# Fitting a helical minibinder to an ADF-H domain

How does a small protein cover a greasy patch that has charges around its rim? Nonpolar side chains gain from being hidden from water, whereas charged ones pay for burial unless they find a partner. The target here, a eukaryotic ADF-H domain-containing protein, poses this problem with a helical surface and the neighbouring N-terminal loop.

The binder has 69 residues and three helices. Each mutant carries one substitution and is compared with the reference, the best design up to that point. None of these binders has been made or assayed, so all structures and effects on binding are predictions.

Target sequence: MSSGVLCADECLKEFEEMKIRNAYQYIVFKITDDKKSIVIDVKGEPGASFEDFTSKLPDGGCRYAVLDVEINTKSGATTNKLIFIAWSDDNASVKPKMLYASSKDALKKTLSGINEEYQATDRGDLDLAEIKKKAGSV

Starting binder: SNRRRKIEYIVRLFPIYLREVSARLIAAGRLTEAMVRRFRKKMLPIIKRFRKTGNFQEIMAFMDEFESQ

Folding the sequences together gives this model.
């Protein structure tokens, strides 16, 4: 599915810093008001809390994000995984909901190496334990 | 399929979008019921093509035109 919305060059650049150099705990992306581009909204410093992350997702709005989560493997070790998060508040207007749904694949293609996606539609869905399970945690 | 589910999500939302924007524009004196009927007719082939292609650009252009009334 496509909408013609294009990722700004900064999206790949900053995602690579996050993936390769562990530069950010999360990156939040938005579609610009002119509906032509996906851009970075905000970045979280290493060690930023989950609550810091969820505070960047607007009530009544839509965003995309990538989040670094620590998961537990079956061997008892821990590892870090990147997970794609689609925030689409049920209370958001219908037009942004449709625009974000149709543009998601363009961003996911840019954010290589992320295999799992978590869809959240209300604050109850913003649950770290459930997000970790989606990312592969036991 | 996952692609089909994403397309149907948008198709289900579009009538809701149209109803909400129509009501706002009619209340503001910017749209008549006859104009709404014309836009609904225009919408049908656009939705049909969207179901086939998954390309949202025509829907986006429709929304821009409709809201500019």
């Amino acid at each position: 599915m496509s909408s013609g919305v294009l990722c700004a060059d900064e999206c790949l650049k900053e995602f690579e810093e996050m993936k390769i150099r562990n530069a950010y705990q999360y990156i939040v992306f938005k579609i610009t008001d002119d509906k032509k581009s996906i851009v970075i909204d905000v970045k979280g410093e290493p060690g930023a809390s989950f609550e810091d992350f969820t505070s960047k997702l607007p009530d009544g709005g839509c965003r995309y994000a990538v989040l670094d989560v620590e998961i537990n493997t079956k061997s008892g070790a821990t590892t870090n995984k990147l997970i794609f998060i689609a925030w689409s508040d049920d209370n958001a207007s219908v037009k942004p909901k449709m625009l974000y749904a149709s543009s998601k694949d363009a961003l996911k293609k840019t954010l290589s190496g992320i295999n799992e996606e978590y869809q959240a539609t209300d604050r109850g869905d913003l649950d770290l334990a459930e997000i970790k399970k989606k990312a592969g945690s036991v | 399929s996952n692609r089909r589910r994403k397309i149907e999500y948008i198709v289900r939302l579009f009538p809701i979008y149209l109803r909400e924007v129509s009501a706002r524009l009619i209340a503001a004196g910017r749209l008549t019921e006859a104009m709404v009927r014309r836009f609904r007719k225009k919408m049908l082939p656009i939705i049909k093509r969207f179901r086939k292609t998954g390309n949202f650009q025509e829907i986006m252009a429709f929304m821009d035109e409709f809201e500019s009334q």

At the outset, binder helices 1 and 3 lie against the target's Val94, Met98, Leu99 and Ala101, with its Lys95, Lys104 and Asp105 nearby. Binder helices 1 and 2 reach the target's Met1, while the backbones of binder Gly54 and Phe56 hydrogen-bond to that of target Ser2.

## 1. Met63Gln

Met63, in binder helix 3, rests against the target's Lys95. With glutamine here, the mutant ranks higher and becomes the reference. Gln63 keeps the same contact, so the contacts alone do not explain the gain. An amide may simply suit the surroundings of a charged lysine better than a thioether does.

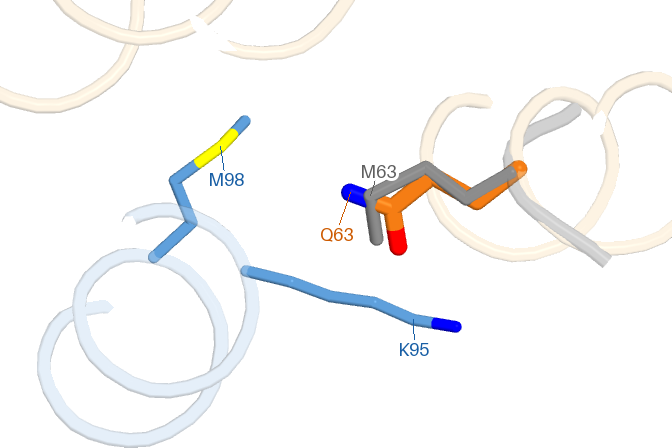
Met63Gln beside target Lys95 and Met98, with the old side chain in gray, the new one in orange and target residues in blue. Each close-up shows one of several predicted models, with close polar atoms joined by dashes; the discussion ignores those that don't recur across predictions.

## 2. Phe50Ile

Phe50, in binder helix 2, lies against the target's Met1. Isoleucine is expected to reduce affinity sharply and is rejected. It makes no lasting contact with the target, and binder Lys6 and Ile10 also lose Met1. New contacts with target Ser2, Lys97 and Met98 do not compensate. The broad ring probably holds Met1 within reach of several binder residues, which a shorter, branched side chain cannot do.

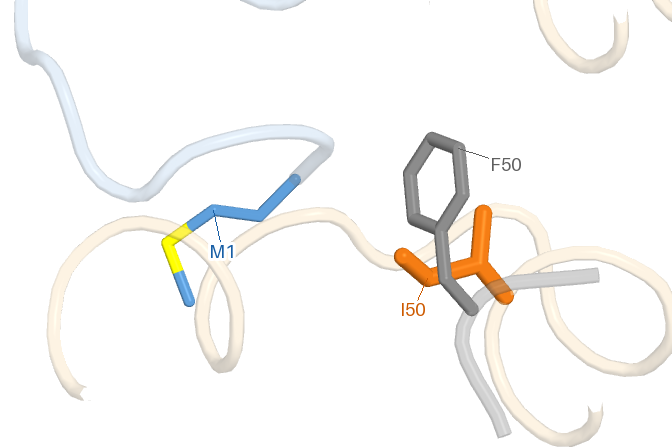
Phe50Ile beside target Met1.

## 3. Arg3Leu

Near the start of binder helix 1, Arg3 only grazes the target's Met1. The leucine mutant ranks about level with the reference, which stays. Leu3 does settle against Met1, and binder Ile16 picks up target Val94. An added nonpolar contact need not pay, perhaps because this one is so peripheral.

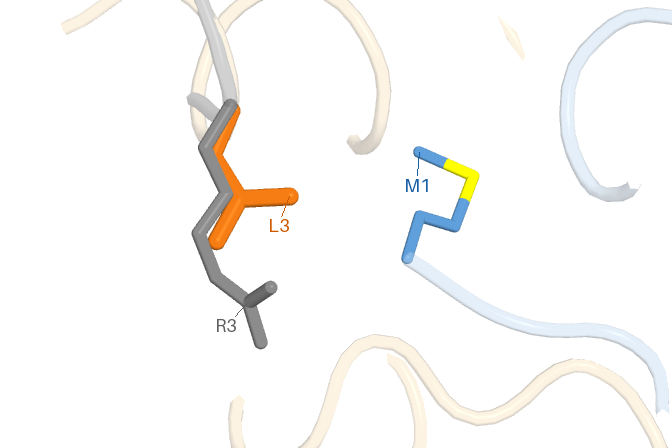
Arg3Leu beside target Met1.

## 4. Ile7Ser

One helical turn along, binder Ile7 also makes only glancing contact with target Met1. Serine ranks lower and is dropped. Its contact with Met1 is just as faint, while binder Met60 loses target Lys35 and binder Ile16 gains target Val94. The cause may lie within the binder, since serine offers little nonpolar bulk and is a weak helix former.

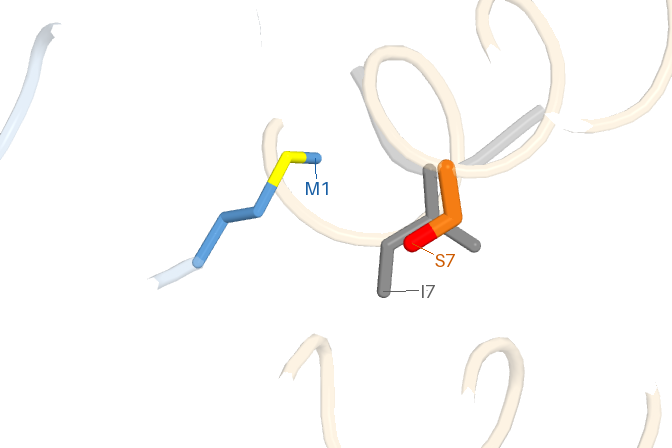
Ile7Ser beside target Met1.

## 5. Met60Arg

Met60, in binder helix 3, touches the target's Ser3, Lys35 and Leu99. Arginine is expected to leave affinity about unchanged and is not adopted. Arg60 still lies against Lys35 and Leu99, and it hydrogen-bonds to the backbone of Ser3 and Lys35. Its long stem appears to stand in for methionine, while the hydrogen bonds may only repay the cost of taking its charged tip out of water.

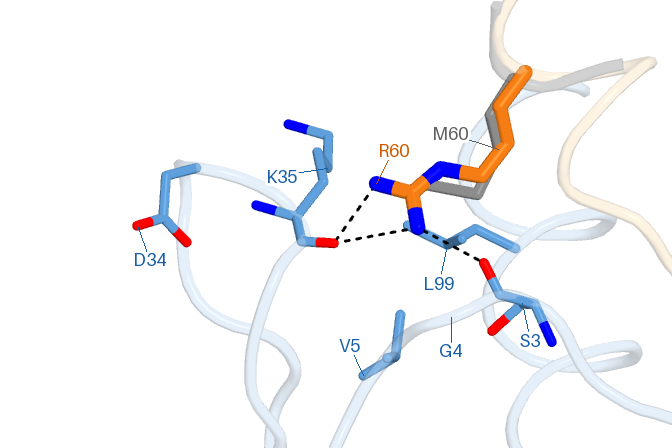
Met60Arg among target Ser3, Gly4, Val5, Asp34, Lys35 and Leu99.

## 6. Asp64Gln

Binder Asp64, in helix 3, forms a salt bridge with target Lys95 in the starting design, but in the reference it merely brushes target Lys35. The glutamine mutant ranks far lower, so aspartate stays. Gln64 has no persistent target contact, and binder Met60 loses Lys35. These changes seem small for such a penalty. A plausible explanation is that the negative charge attracts both lysines even without close contact.

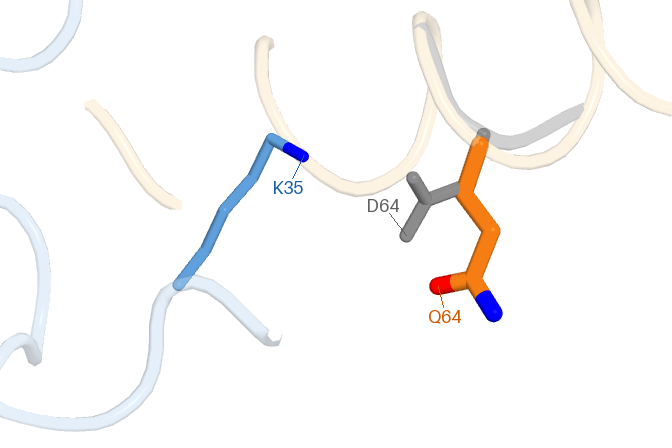
Asp64Gln beside target Lys35.

## 7. Phe56Leu

Binder Phe56, in helix 3, sits among the target's Ser3, Met98, Leu99 and Ser102, with its backbone hydrogen-bonded to that of Ser2. Leucine is expected to reduce affinity and is discarded. Leu56 preserves the hydrogen bond and most of the packing, but no longer reaches Met98. The smaller side chain probably leaves this space underfilled.

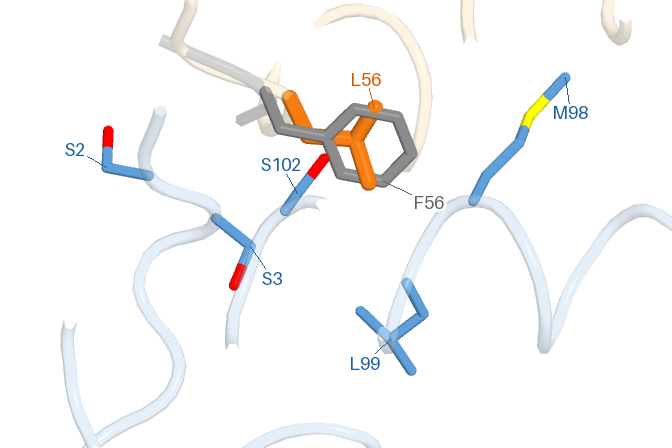
Phe56Leu among target Ser2, Ser3, Met98, Leu99 and Ser102.

## 8. Phe14Asp

Phe14, in binder helix 1, leans on the target's Met98. Aspartate ranks far lower and is not kept. No reliable arrangement of the complex emerges, so there are no new contacts to inspect. A carboxylate probably fares badly when shielded from water beside methionine, with no partner for its charge.

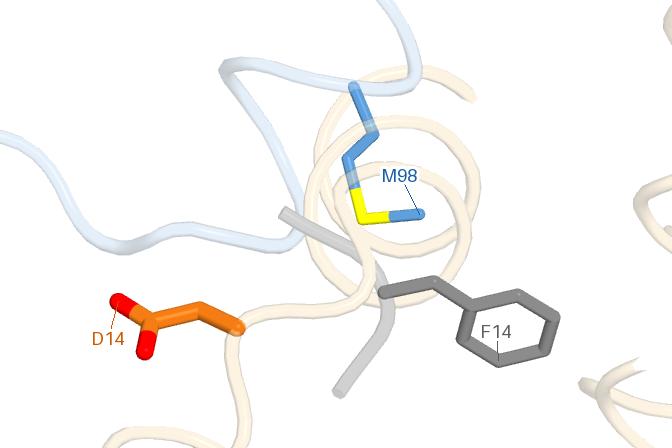
Phe14Asp beside target Met98, with the mutant laid onto the reference's pose.

## 9. Gln57Glu

Gln57, in binder helix 3, meets Ser3 and Gly4 of the target's N-terminal loop. No appreciable change in affinity is expected from glutamate, and the reference stands. Glu57 touches the same residues. The two side chains have nearly the same shape, and the charge can presumably stay in water.

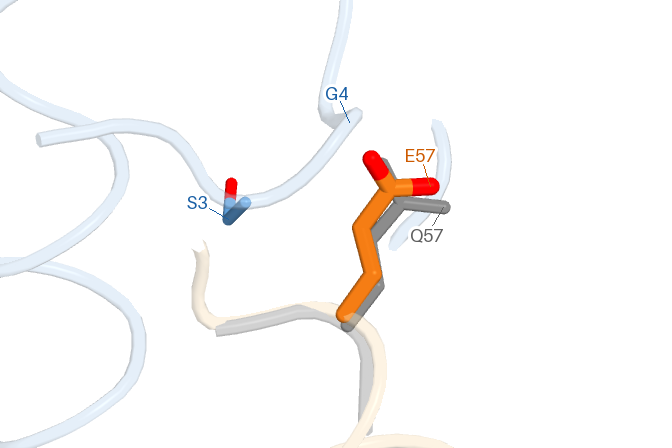
Gln57Glu beside target Ser3 and Gly4.

## 10. Phe56Trp

This substitution returns to binder Phe56, whose ring contacts target Ser3, Met98, Leu99 and Ser102. Tryptophan is expected to reduce affinity greatly, and phenylalanine remains. The mutant cannot be placed on the target with confidence. The larger indole may crowd the site and disturb the backbone hydrogen bond to target Ser2. Together with the leucine result, this suggests a space closely matched to phenylalanine.

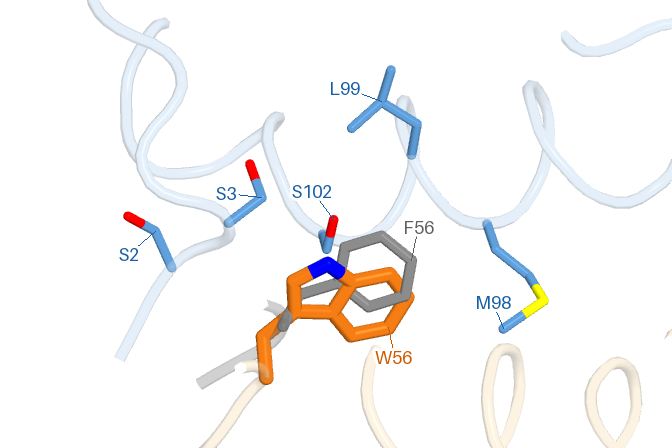
Phe56Trp among target Ser2, Ser3, Met98, Leu99 and Ser102.

## 11. Tyr17Arg

In the reference, Tyr17 of binder helix 1 lies along target Lys95, and in the starting design it also touches target Val94 and Met98. The arginine mutant ranks far lower and is set aside. Its position on the target is uncertain. Arginine probably does double harm, removing a flat packing surface and bringing positive charge close to Lys95.

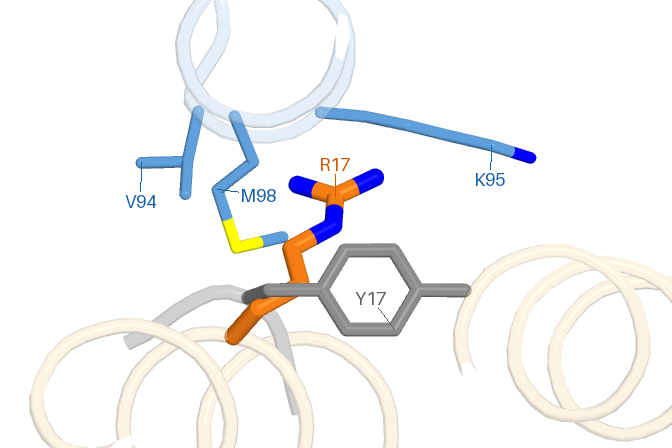
Tyr17Arg near target Val94, Lys95 and Met98.

## 12. Leu13Glu

Leu13, in binder helix 1, covers the target's Val94 and Met98. A large reduction in affinity is expected with glutamate, so leucine stays. Glu13 nevertheless touches both residues. Contact alone is therefore a poor guide: the likely cost is stripping water from a full negative charge against nonpolar neighbours.

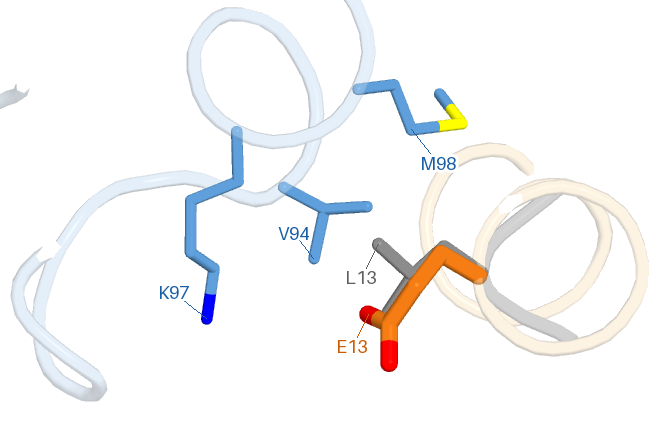
Leu13Glu near target Val94, Lys97 and Met98.

## 13. Glu67Arg

Near the end of binder helix 3, Glu67 rests on target Lys95 and forms a salt bridge with it. Reversing the charge gives a mutant that ranks far lower and is rejected. No dependable model of the complex results. Attraction has presumably become repulsion, in line with the outcomes at binder positions 17 and 64.

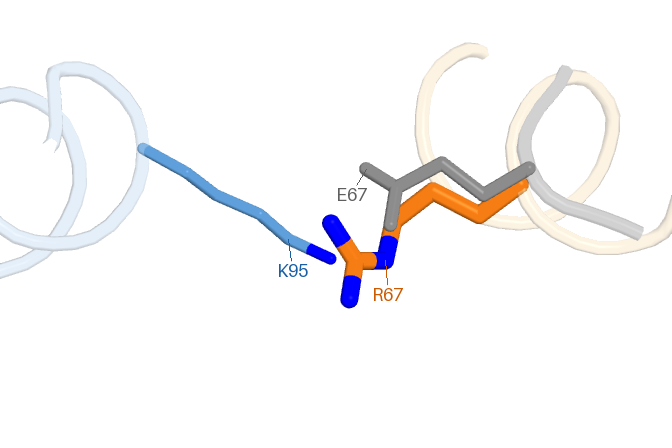
Glu67Arg beside target Lys95, with the mutant laid onto the reference's pose.

## 14. Lys6Glu

Lys6, in binder helix 1, touches target Met1 and forms a salt bridge with target Asp105, but also lies close to the like-charged target Lys104. This charge reversal is expected to enhance affinity, and the mutant becomes the reference, carrying Gln63 and Glu6. Glu6 bridges to Lys104, although it gives up Met1 and sits near the target's acidic Asp105 and Glu117. Lys104 seems to be the most influential neighbour, so that relieving its repulsion outweighs the losses.

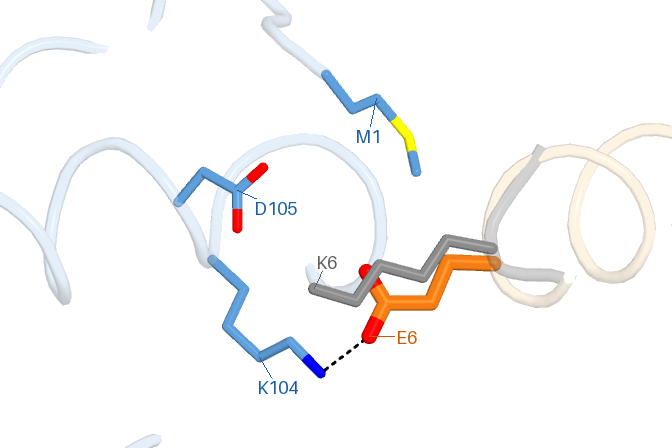
Lys6Glu near target Met1, Lys104 and Asp105.

## 15. Leu13His

Binder Leu13, still against target Val94 and Met98, now becomes histidine. The mutant ranks about the same as the reference and is not carried forward. His13 keeps both contacts. Histidine is polar but mostly uncharged at neutral pH, and its ring can pack, which suggests that glutamate's penalty here comes from charge more than from polarity.

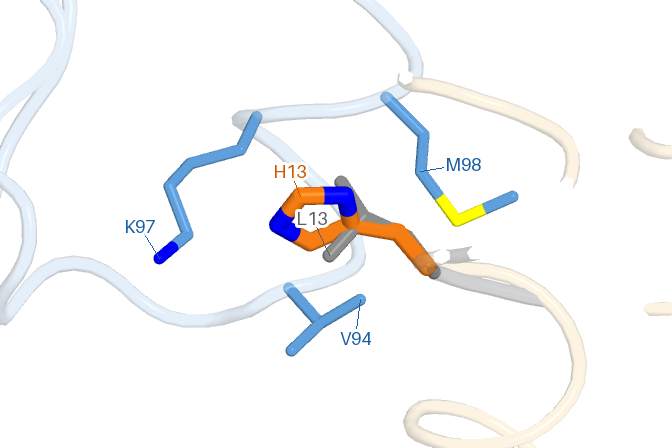
Leu13His near target Val94, Lys97 and Met98.

## 16. Glu6Tyr

Binder Glu6 pairs with target Lys104 while lying near target Asp105 and Glu117. With tyrosine, expected affinity is essentially the same, and glutamate is retained. Tyr6 gives up the salt bridge and contacts target Met1, Ala101 and Ser102, the very residues that binder Ile10 now loses. Packing is thus largely transferred from one residue to another. Since a neutral ring matches glutamate, much of the earlier gain may come from removing lysine's positive charge.

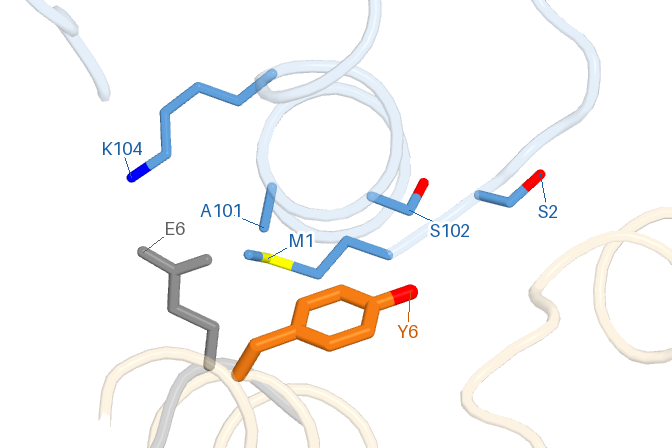
Glu6Tyr among target Met1, Ser2, Ala101, Ser102 and Lys104.

## 17. Ile59Val

Ile59, in binder helix 3, only just reaches the target's Met98. Valine ranks on a par with it, and the reference is unchanged. Val59 has no sustained target contact, while binder Phe56 loses target Leu99 and binder Ile16 gains target Val94. The missing carbon apparently contributes little to the interface.

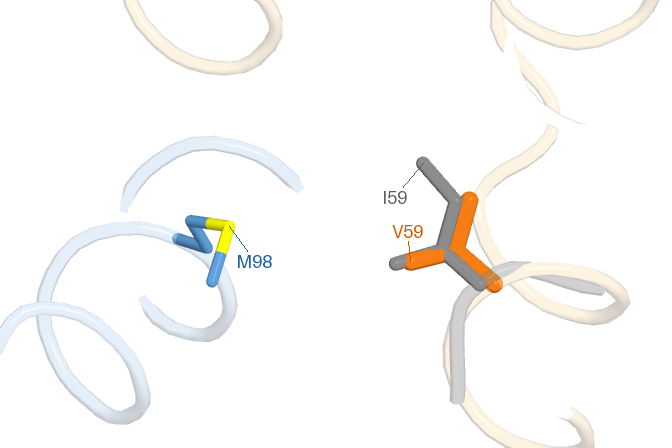
Ile59Val beside target Met98.

## 18. Phe14Lys

In the present reference, binder Phe14 makes only light contact with target Met98. Lysine is expected to reduce affinity severely and is discarded. As with aspartate, the complex has no trustworthy predicted structure. Charges of both signs fare badly, which suggests that this position needs nonpolar character, whether for the interface or for the binder's own fold.

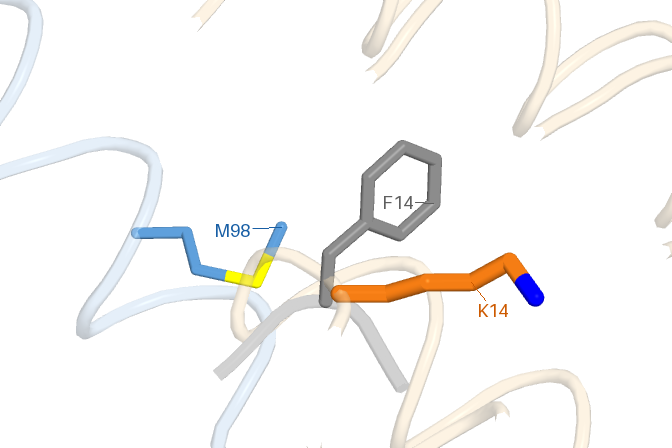
Phe14Lys beside target Met98, with the mutant laid onto the reference's pose.

## 19. Phe14Leu

The same binder Phe14, lightly touching target Met98, is replaced by leucine. This mutant ranks higher and becomes the reference. Leu14 nestles against Met98, while binder Leu13 gains target Lys97 and binder Ile16 and Tyr17 gain target Val94. Binder Phe56 loses target Leu99. A smaller side chain that is still nonpolar probably lets helix 1 seat more closely.

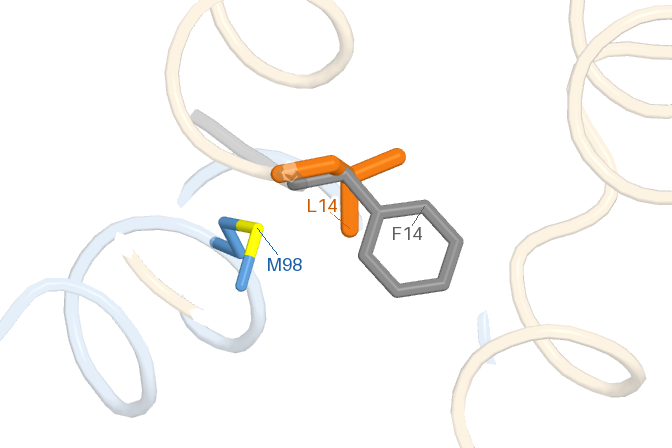
Phe14Leu beside target Met98.

## The resulting design

The best design combines Met63Gln, Lys6Glu and Phe14Leu. It ranks far higher than the starting binder, and its interface is predicted with confidence.

Final binder: SNRRREIEYIVRLLPIYLREVSARLIAAGRLTEAMVRRFRKKMLPIIKRFRKTGNFQEIMAFQDEFESQ

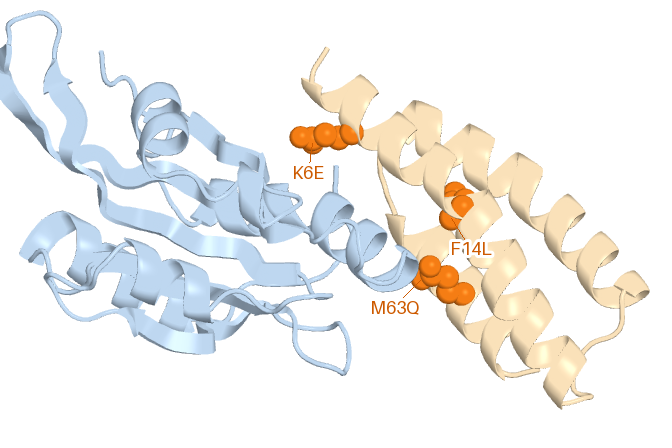
The final complex, with the target in pale blue, the binder in pale orange and the side chains that differ from the start as orange spheres.

## What this target wants from a binder

The predictions favor an uncharged, well-fitted centre around target Met98. Binder Ile10, Leu13, Leu14, Tyr17 and Phe56 all meet this residue in the final design. Position 14 does best with leucine, position 13 accepts leucine or histidine, and position 56 prefers phenylalanine to both a smaller and a larger replacement. At the target's N-terminus, the favored arrangement keeps binder Phe50 against Met1 and the backbones of binder Gly54 and Phe56 paired with Ser2.

Around the rim, the predictions favor accommodating the target's lysines. On the Lys95 side, this means acidic residues at binder positions 64 and 67 and glutamine at 63. Near target Lys104, glutamate or tyrosine suits binder position 6. Binder positions 3, 57, 59 and 60 tolerate the substitutions tried without clear benefit.

The changes to avoid, by these predictions, are a charge at binder position 14, an acid at 13, a positive charge at 6, 17 or 67, loss of the acid at 64, and smaller side chains such as serine at 7 or isoleucine at 50.